Review of antibody Fv variants against the phosphocarrier protein HPr

The target was HPr from Bacillota: MIERKVVLKNRTGLHARPASELVAFAKELPCRVYLEHNGKKAAADSILQLLALGAKEGSELVLSADGEGDKHSVEKLEAFLAILEG

The starting antibody Fv was: VH: QVQLQQSGPRLVRPSQTLSLTCAISGDSSEDDEIYWSWIRQSPSRGLEWLGRTLLRDKGGNDYAVSVKSRITVNPDTSRNQFTLQLNSVTPEDTALYYCAREERSETSTHYRYFDYWGQGTLVTVSS VL: QSALTQPASVSGSPGQSITISCTGTSSDYLRMALINWYQQHPDKAPKVLLYEDTKRSSGVSSRFSGSKSGNTASLTISGLQAEDQADYHCSSASIASESVFGGGTKLTVL

This is the structural model for those sequences.
Amino acid sequence: MIERKVVLKNRTGLHARPASELVAFAKELPCRVYLEHNGKKAAADSILQLLALGAKEGSELVLSADGEGDKHSVEKLEAFLAILEG
Amino acid sequence: QVQLQQSGPRLVRPSQTLSLTCAISGDSSEDDEIYWSWIRQSPSRGLEWLGRTLLRDKGGNDYAVSVKSRITVNPDTSRNQFTLQLNSVTPEDTALYYCAREERSETSTHYRYFDYWGQGTLVTVSS
Amino acid sequence: QSALTQPASVSGSPGQSITISCTGTSSDYLRMALINWYQQHPDKAPKVLLYEDTKRSSGVSSRFSGSKSGNTASLTISGLQAEDQADYHCSSASIASESVFGGGTKLTVL
């Protein structure tokens, strides 16, 4: 079980296009990563759950994963979010 | 002081598996945010990154697209080492192979640099 | 093709300053990337000189300095010495993507 706090920095947050890019990236990860925002939890590889999260520029997210490759998967997703454009 | 010592065969026949080991000495193996990489160098292609692993997370691997179908990098936490396996080699895989440590950049920890390198192993793929 | 372009060779005389460039294929890429520089003497492993565009690794002389402007990072070597004759590589490494190296620059000290 790994948890990591991040602040979403891209201008549009997890809108449709950034969310689609995040899903594509997350599907290649060895462990499923979840994002939590304001008590809502979304699988990083689910477009509908991500859109429902309501995350915007400046939102504090908690990334979590539990299983083989969880640390690597969380670190990669954190790195991807840091370079997310839009 | 971190030191990386490489070992493995220097001659491999085409279609066989290239196997190398990188042994780590020093205090770095307990840091679970350090990645460990294999890099190769040939006169025609220069330096090429092949793949990376975490030592302490069994699912923590990334591979270059160009070799992804043939490569495995395995950590061995108990021996403080990691291995490269490259399957189905051809003469194009003839190169000088290095292992290296990927340290975190200070400003942004997802960016890395290779601060310690092994001595290099020239592997020739030939009949 | 490498995302980072370096000149194939540069030369200078002892005591002079020289600059080696490293240019990205996209300006947005280099503005977000942190560039590292490696020195490689013949038959030796590369050795990190600079990381994060400008920061010197431990034990590296202050004669080596880095800068970045737009999509070009630069390594400057002042007070050239014969021992500076080597290959120099720029690199960008991120765990979100593949690590990449420039094509390398051969420095000849005349």
């Amino acid at each position: 079980m790994i948890e990591r706090k991040v602040v979403l920095k891209n201008r549009t947050g997890l809108h449709a296009r950034p969310a689609s890019e995040l899903v594509a990236f997350a599907k290649e990860l060895p462990c499923r990563v979840y994002l939590e925002h304001n008590g809502k939890k979304a699988a990083a590889d689910s477009i509908l759950q991500l859109l429902a999260l309501g995350a915007k520029e400046g939102s504090e997210l908690v990334l979590s994963a539990d299983g083989e490759g969880d640390k690597h998967s969380v670190e990669k997703l954190e790195a991807f979010l840091a370079i997310l454009e839009g | 002081q971190v030191q990386l010592q490489q070992s493995g065969p220097r001659l491999v026949r085409p279609s066989q598996t290239l196997s190398l080991t990188c042994a780590i000495s020093g205090d770095s193996s307990e840091d679970d945010e350090i990645y460990w990489s294999w890099i190769r160098q040939s006169p025609s292609r220069g330096l090429e990154w092949l793949g990376r692993t975490l030592l302490r997370d069994k699912g923590g691997n990334d591979y270059a697209v160009s070799v992804k179908s043939r490569i495995t990098v395995n950590p061995d936490t108990s021996r403080n080492q990691f291995t490269l396996q490259l399957n189905s080699v051809t003469p194009e895989d003839t190169a000088l192979y290095y292992c290296a440590r990927e340290e975190r950049s200070e400003t942004s920890t997802h960016y890395r640099y290779f601060d310690y390198w092994g001595q290099g192993t020239l592997v020739t793929v030939s009949s | 093709q490498s995302a980072l372009t370096q000149p194939a060779s540069v030369s200078g005389s002892p005591g002079q300053s020289i600059t080696i460039s490293c240019t990205g294929t996209s300006s947005d890429y280099l503005r977000m990337a942190l560039i590292n520089w490696y020195q490689q003497h013949p038959d030796k492993a590369p050795k990190v000189l600079l990381y994060e565009d400008t920061k010197r690794s431990s034990g590296v002389s202050s004669r080596f300095s880095g800068s970045k402007s737009g999509n070009t990072a630069s390594l400057t070597i002042s007070g050239l010495q014969a021992e500076d004759q080597a290959d120099y590589h720029c690199s960008s490494a991120s765990i979100a993507s593949e690590s990449v190296f420039g094509g390398g620059t051969k420095l000849t000290v005349l």

The site lay mainly along the target helix running from Asp70 to Ile83, together with the preceding loop around Glu68 and Gly69. Below, binder residues are marked heavy-chain or light-chain, and all others belong to the target. Numbering is sequential along each chain and follows no antibody scheme. All structures and binding effects described here were predicted by a model, and none was measured in an experiment. Each round was compared with the parent, meaning the best design up to that point.

Round 1 made heavy-chain Tyr111Asp in CDR-H3, where the tyrosine only grazed target Ile83. Computed binding went down. The variant could not be placed reliably on the target, but a carboxylate would plausibly be a poor neighbour for a hydrophobic side chain.

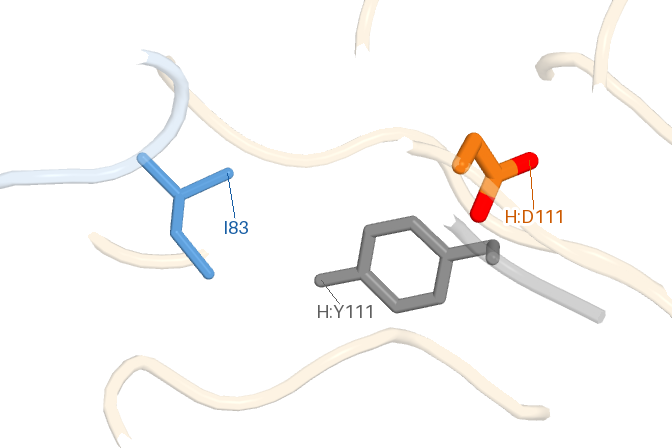
Heavy-chain Tyr111Asp beside target Ile83, with the old side chain in gray, the new one in orange and the target in blue. Each close-up shows one of several predicted models, with close polar atoms joined by dashes; the text follows the consensus of the predictions, so the two can differ.

Round 2 tried heavy-chain His110Val, replacing a ring that rested against target Ala79. The predicted effect was negative, and no dependable structure emerged. Valine branches close to the backbone, which may have crowded the helix or strained the loop.

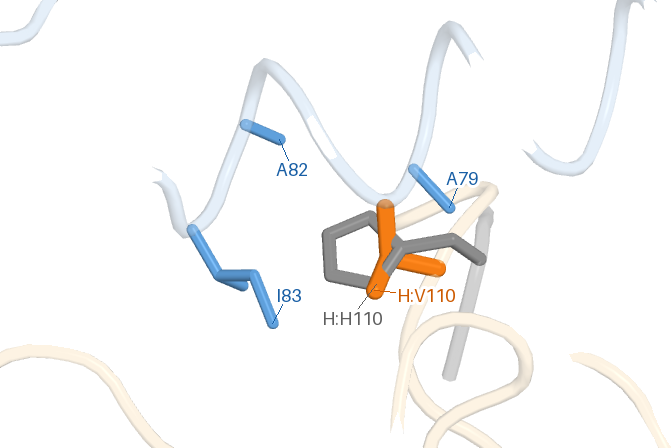
Heavy-chain His110Val with target Ala79, Ala82 and Ile83.

In round 3, heavy-chain Tyr35Lys replaced a CDR-H1 tyrosine that lay against target His72 and hydrogen-bonded to both His72 and Glu75. Computed binding went down sharply. The new contacts were uncertain, but a flexible lysine probably could not reproduce the ring's fit against His72, even with an acidic partner nearby.

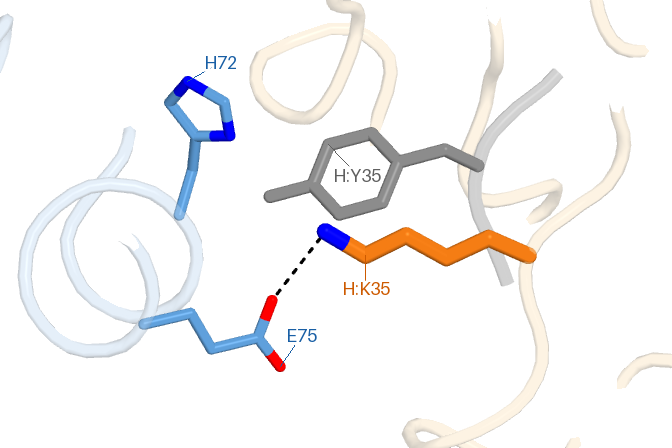
Heavy-chain Tyr35Lys with target His72 and Glu75.

Round 4 made heavy-chain Asn61Gly in CDR-H2, at a residue whose backbone hydrogen-bonded to target His72. Computed binding was about the same, and the parent stayed. Glycine kept that bond, suggesting that the asparagine side chain had contributed little.

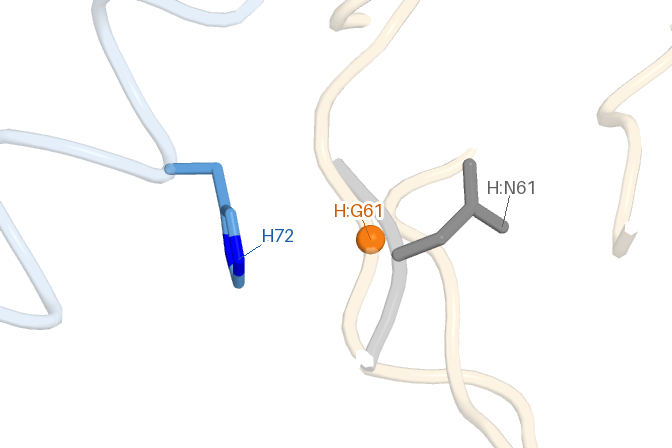
Heavy-chain Asn61Gly beside target His72.

Round 5 returned to the histidine lying against target Ala79, with heavy-chain His110Ile. The predicted effect was strongly negative, and the complex could not be modelled with confidence. Isoleucine shares valine's branching at the beta carbon and is larger, so both results pointed to a position intolerant of that shape.

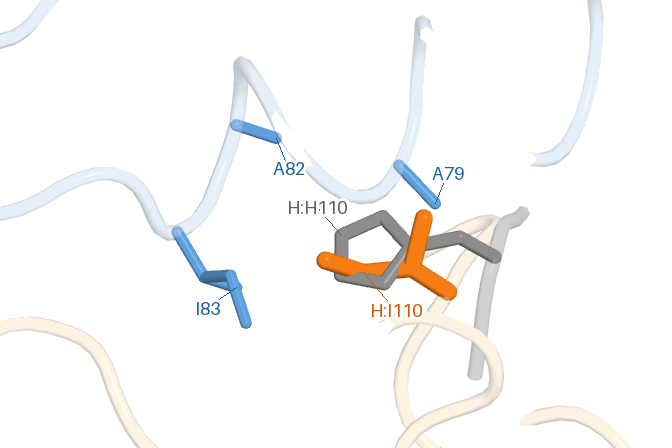
Heavy-chain His110Ile with target Ala79, Ala82 and Ile83.

Heavy-chain Asp32Gln, in round 6, altered a CDR-H1 residue that touched target Lys71 and formed a salt bridge with it. The predicted effect was roughly neutral, and the mutation was not kept. Glutamine hydrogen-bonded to Lys71 instead, light-chain Met32 gained contact with target Glu85, and heavy-chain Tyr35 lost its bond to Glu75. These changes may have cancelled out.

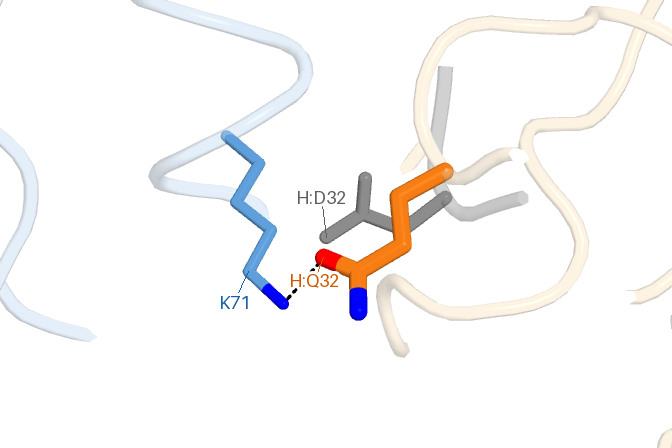
Heavy-chain Asp32Gln beside target Lys71.

Round 7 tested heavy-chain Asp57Lys in CDR-H2. The aspartate sat against target Gly69 and hydrogen-bonded to the backbone of Gly69, Lys71 and His72, although it was close to the similarly charged Asp70. Computed binding went down, with no trustworthy structure to inspect. The exposed backbone amides at the start of a helix suit a short, negative acceptor, a role lysine presumably could not fill.

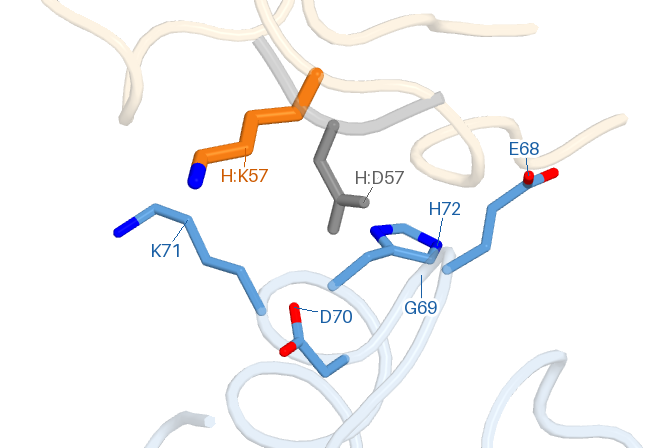
Heavy-chain Asp57Lys with the target stretch from Glu68 to His72.

Round 8 combined heavy-chain Glu33Asp and heavy-chain Gly59Glu. The original glutamate lay near the like charge of target Glu75, while the glycine brushed Pro30, Glu68, Gly69 and His72. Together the mutations had a large negative predicted effect. No reliable placement was obtained, and the loss could not be assigned to either one alone.

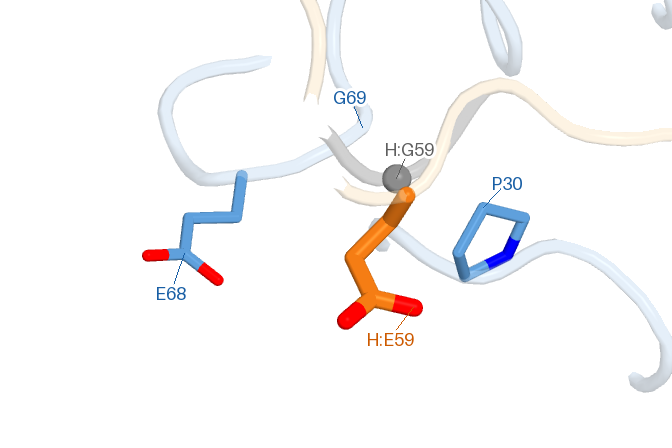
Heavy-chain Gly59Glu with target Pro30, Glu68 and Gly69.

In round 9, heavy-chain Asn61His revisited the residue whose backbone bonded to target His72. Computed binding went up, and this variant became the parent. The backbone bond persisted, as it had with glycine, while heavy-chain Tyr35 lost its hydrogen bond to Glu75. These contacts did not explain the gain.

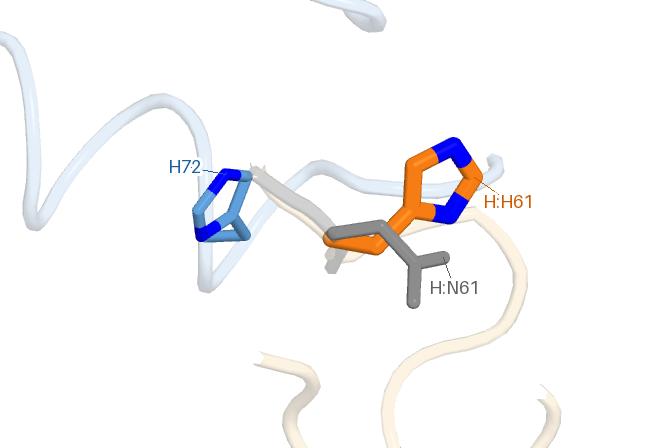
Heavy-chain Asn61His beside target His72.

Round 10 made heavy-chain His110Gly, removing the side chain that leaned on target Ala79. The predicted effect was positive, and the mutation was carried forward. Glycine itself hardly reached Ala79, but heavy-chain Tyr111 now packed against Ile83, heavy-chain Arg112 formed a salt bridge with Glu75, and light-chain Ala96 met Phe80. The extra room or flexibility probably let neighbouring residues settle onto the helix, where valine and isoleucine may have obstructed them.

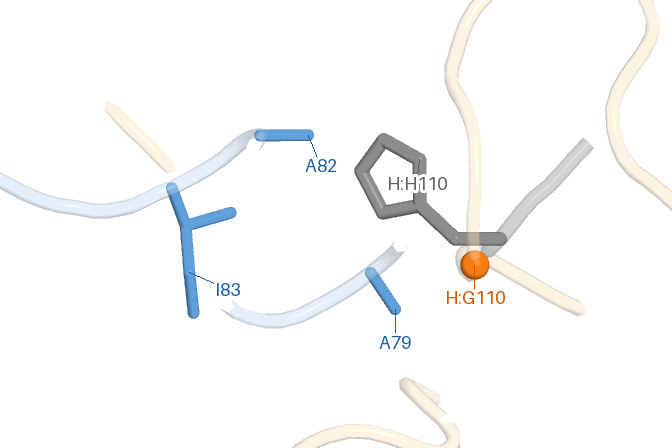
Heavy-chain His110Gly with target Ala79, Ala82 and Ile83.

Round 11 moved to CDR-L3 with light-chain Ile95Asn. In the parent, the isoleucine lay across target Glu75, Lys76 and Ala79. Computed binding went down. Asparagine retained only the Lys76 contact, and was likely too small and polar to cover the alanine and the aliphatic parts of its charged neighbours.

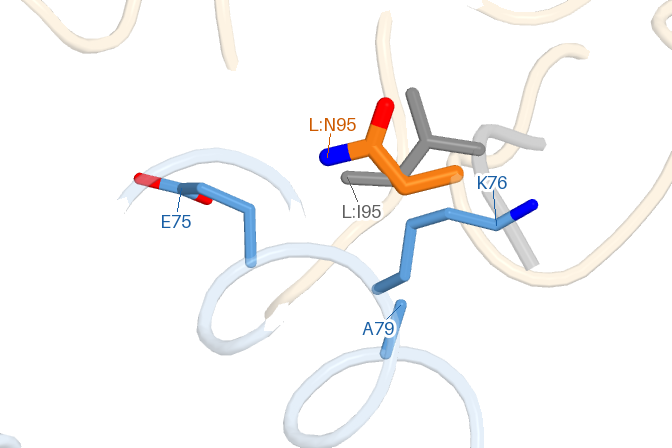
Light-chain Ile95Asn with target Glu75, Lys76 and Ala79.

Round 12 tried heavy-chain Glu33Ser. By then the glutamate formed a salt bridge with target Arg4 while pressing against the like-charged Glu75. Computed binding hardly moved, so the parent was retained. Serine hydrogen-bonded to Lys71 and Glu75, but the Arg4 bridge was gone and light-chain Asp28 came near the acidic Glu85. The benefits and costs appeared to balance.

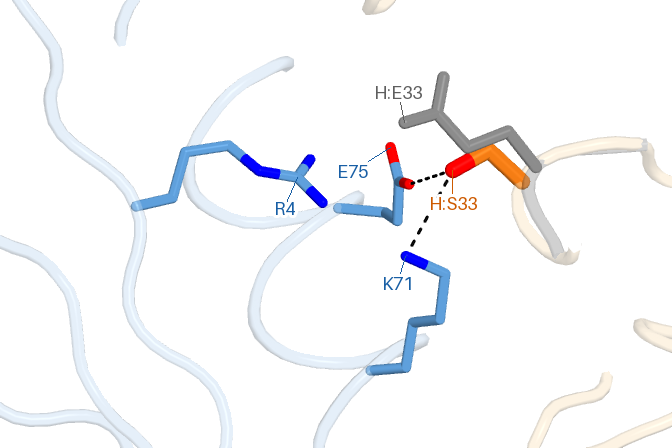
Heavy-chain Glu33Ser with target Arg4, Lys71 and Glu75.

Round 13 tested heavy-chain Gly59Glu alone, at a glycine that now made glancing contact with target Pro30, Gly69 and His72. The predicted effect was negative. The glutamate packed against Pro30 and Glu68, bringing like charges together. Heavy-chain Asp57 lost its packing and hydrogen bond with Lys71, and heavy-chain Lys58 lost its backbone bond to Gly69, so added bulk and repulsion probably displaced CDR-H2. This may account for part of the round 8 result, although the parent differed.

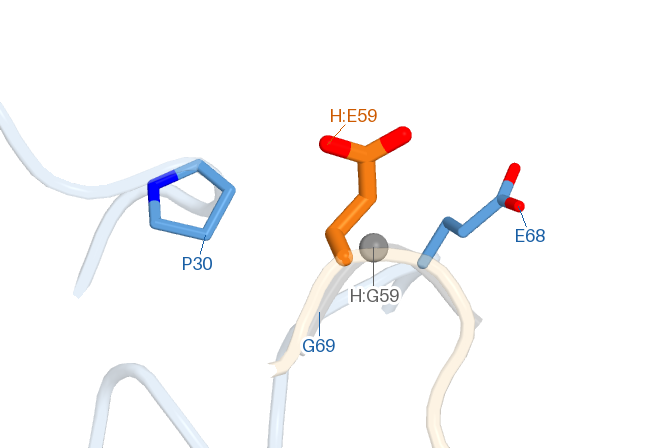
Heavy-chain Gly59Glu beside target Pro30, Glu68 and Gly69.

Round 14 paired heavy-chain Thr109Pro with light-chain Ala96Met. The threonine touched target Glu78, and the alanine touched Phe25, Ala79 and Phe80. Computed binding went up, and both mutations entered the parent. Proline contacted Glu78 and Ala82, while methionine contacted Ala79 and Ile83. Heavy-chain Arg56 gained a backbone hydrogen bond to Lys71, and heavy-chain Arg104 paired with Glu78 while approaching the positive Arg4. In exchange, heavy-chain Lys58 lost a salt bridge with Glu68, and heavy-chain Asp62 and Tyr111 lost packing against target Lys76 and Ile83, respectively. Better nonpolar coverage of the helix was a plausible cause, but neither mutation was tested separately.

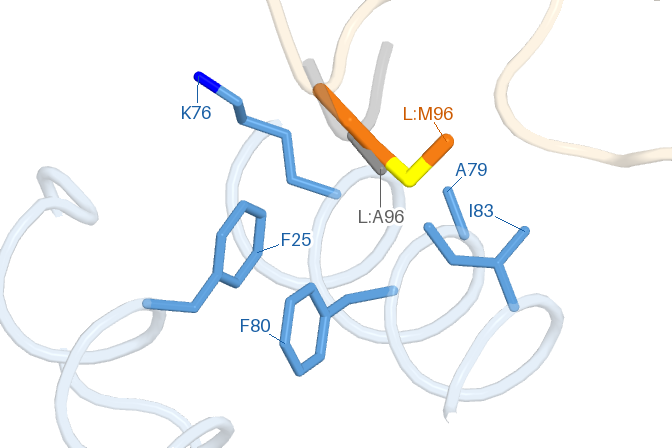
Light-chain Ala96Met with target Phe25, Lys76, Ala79, Phe80 and Ile83.

In round 15, heavy-chain Leu54Glu replaced a CDR-H2 leucine nestled against target Lys71 and His72. Computed binding went down. The glutamate formed a salt bridge with Lys71, but gave up the leucine's packing and sat near the acidic Glu75. Some contacts appeared elsewhere, including the heavy-chain Tyr35 bond to Glu75, while heavy-chain Arg56 and Asp57 lost bonds to target Lys71 and Asp70, respectively. The new ion pair apparently could not repay the lost packing and added repulsion.

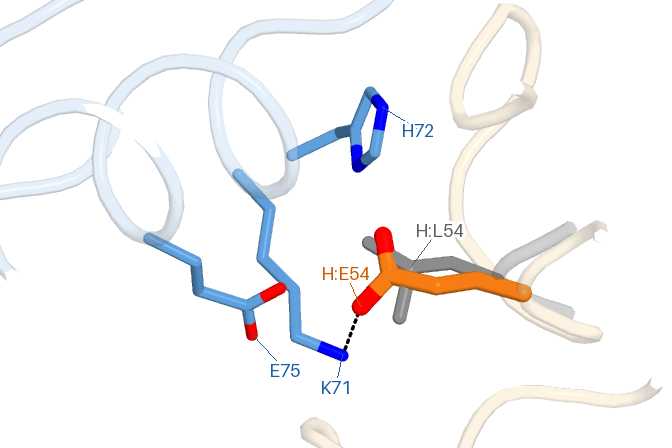
Heavy-chain Leu54Glu with target Lys71, His72 and Glu75.

Round 16 made heavy-chain Glu33Arg, reversing the charge of the residue that paired with target Arg4 and pressed against Glu75. The predicted effect was positive, and the mutation was kept. Arginine packed against Arg4 and Glu75 and formed salt bridges with Glu75 and Glu78. Heavy-chain Lys58 regained its bridge to Glu68 and light-chain Met96 reached Phe80, while heavy-chain Arg104 lost both its Glu78 bridge and its proximity to Arg4. Since serine had made little difference, pairing with the glutamates probably mattered more than simply removing the acid, and seemed to outweigh repulsion from Arg4.

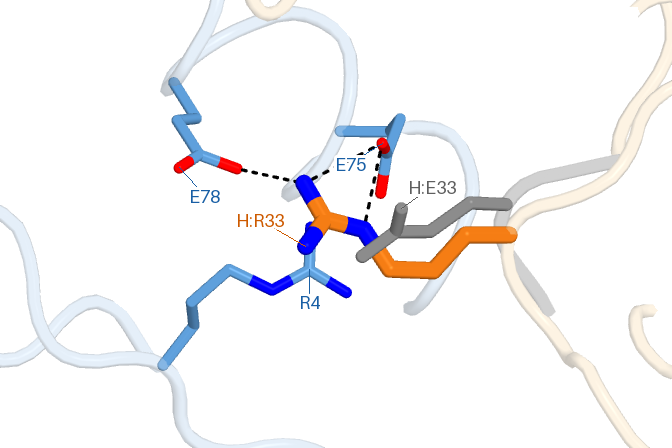
Heavy-chain Glu33Arg with target Arg4, Glu75 and Glu78.

Round 17 tried heavy-chain Gly60Leu, at a CDR-H2 glycine that skimmed target Gly69 and His72. Computed binding went down, and the parent stood. Leucine packed against His72, but heavy-chain Asp62 lost its hydrogen bond to that residue and its salt bridge with Lys76, and heavy-chain Lys58 lost its bridge to Glu68. Making room for the side chain likely pushed these neighbours out of position.

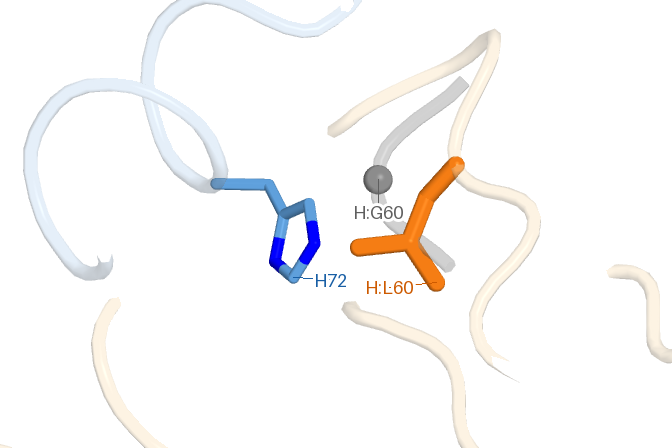
Heavy-chain Gly60Leu beside target His72.

The best design overall came from round 16. It carried heavy-chain Glu33Arg, Asn61His, Thr109Pro and His110Gly, together with light-chain Ala96Met. Its computed binding was far above that of the start, and its interface was predicted with confidence.

Its sequence was: VH: QVQLQQSGPRLVRPSQTLSLTCAISGDSSEDDRIYWSWIRQSPSRGLEWLGRTLLRDKGGHDYAVSVKSRITVNPDTSRNQFTLQLNSVTPEDTALYYCAREERSETSPGYRYFDYWGQGTLVTVSS VL: QSALTQPASVSGSPGQSITISCTGTSSDYLRMALINWYQQHPDKAPKVLLYEDTKRSSGVSSRFSGSKSGNTASLTISGLQAEDQADYHCSSASIMSESVFGGGTKLTVL

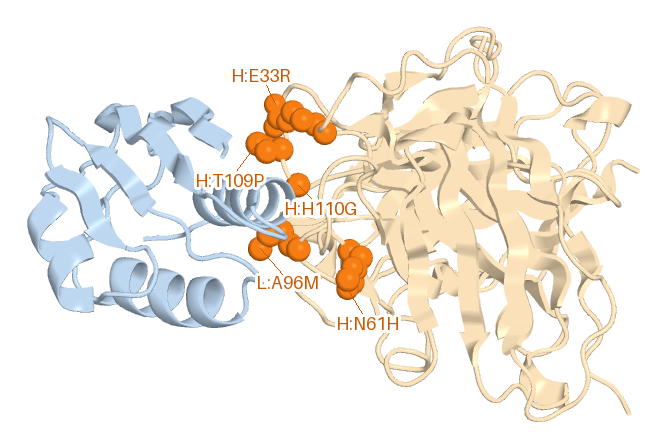
The whole final complex, with the target in pale blue, the binder in pale orange and the side chains that differ from the start as orange spheres.

Taken together, the predictions favored a binder that matched the changing chemistry along the target helix. At its start, they favored heavy-chain Asp57 accepting hydrogen bonds from the target backbone, with aromatic heavy-chain Tyr35 and nonpolar heavy-chain Leu54 against His72. Heavy-chain Lys58 and Asp62 supplied salt bridges to target Glu68 and Lys76, though neither was mutated. Heavy-chain position 32 accepted either aspartate or glutamine opposite Lys71, and histidine was preferred at heavy-chain 61 for reasons that remained unclear.

Farther along, the predictions favored arginine at heavy-chain 33 facing target Glu75 and Glu78, hydrophobic isoleucine at light-chain 95, and glycine at heavy-chain 110. Heavy-chain Pro109 and light-chain Met96 were favored as a pair, covering the nonpolar surface around target Phe25, Ala79, Phe80 and Ala82. The predictions argued against beta-branched residues at heavy-chain 110, lysine at heavy-chain 35 or 57, acids at heavy-chain 54 or 111, and large side chains in place of the glycines at heavy-chain 59 and 60.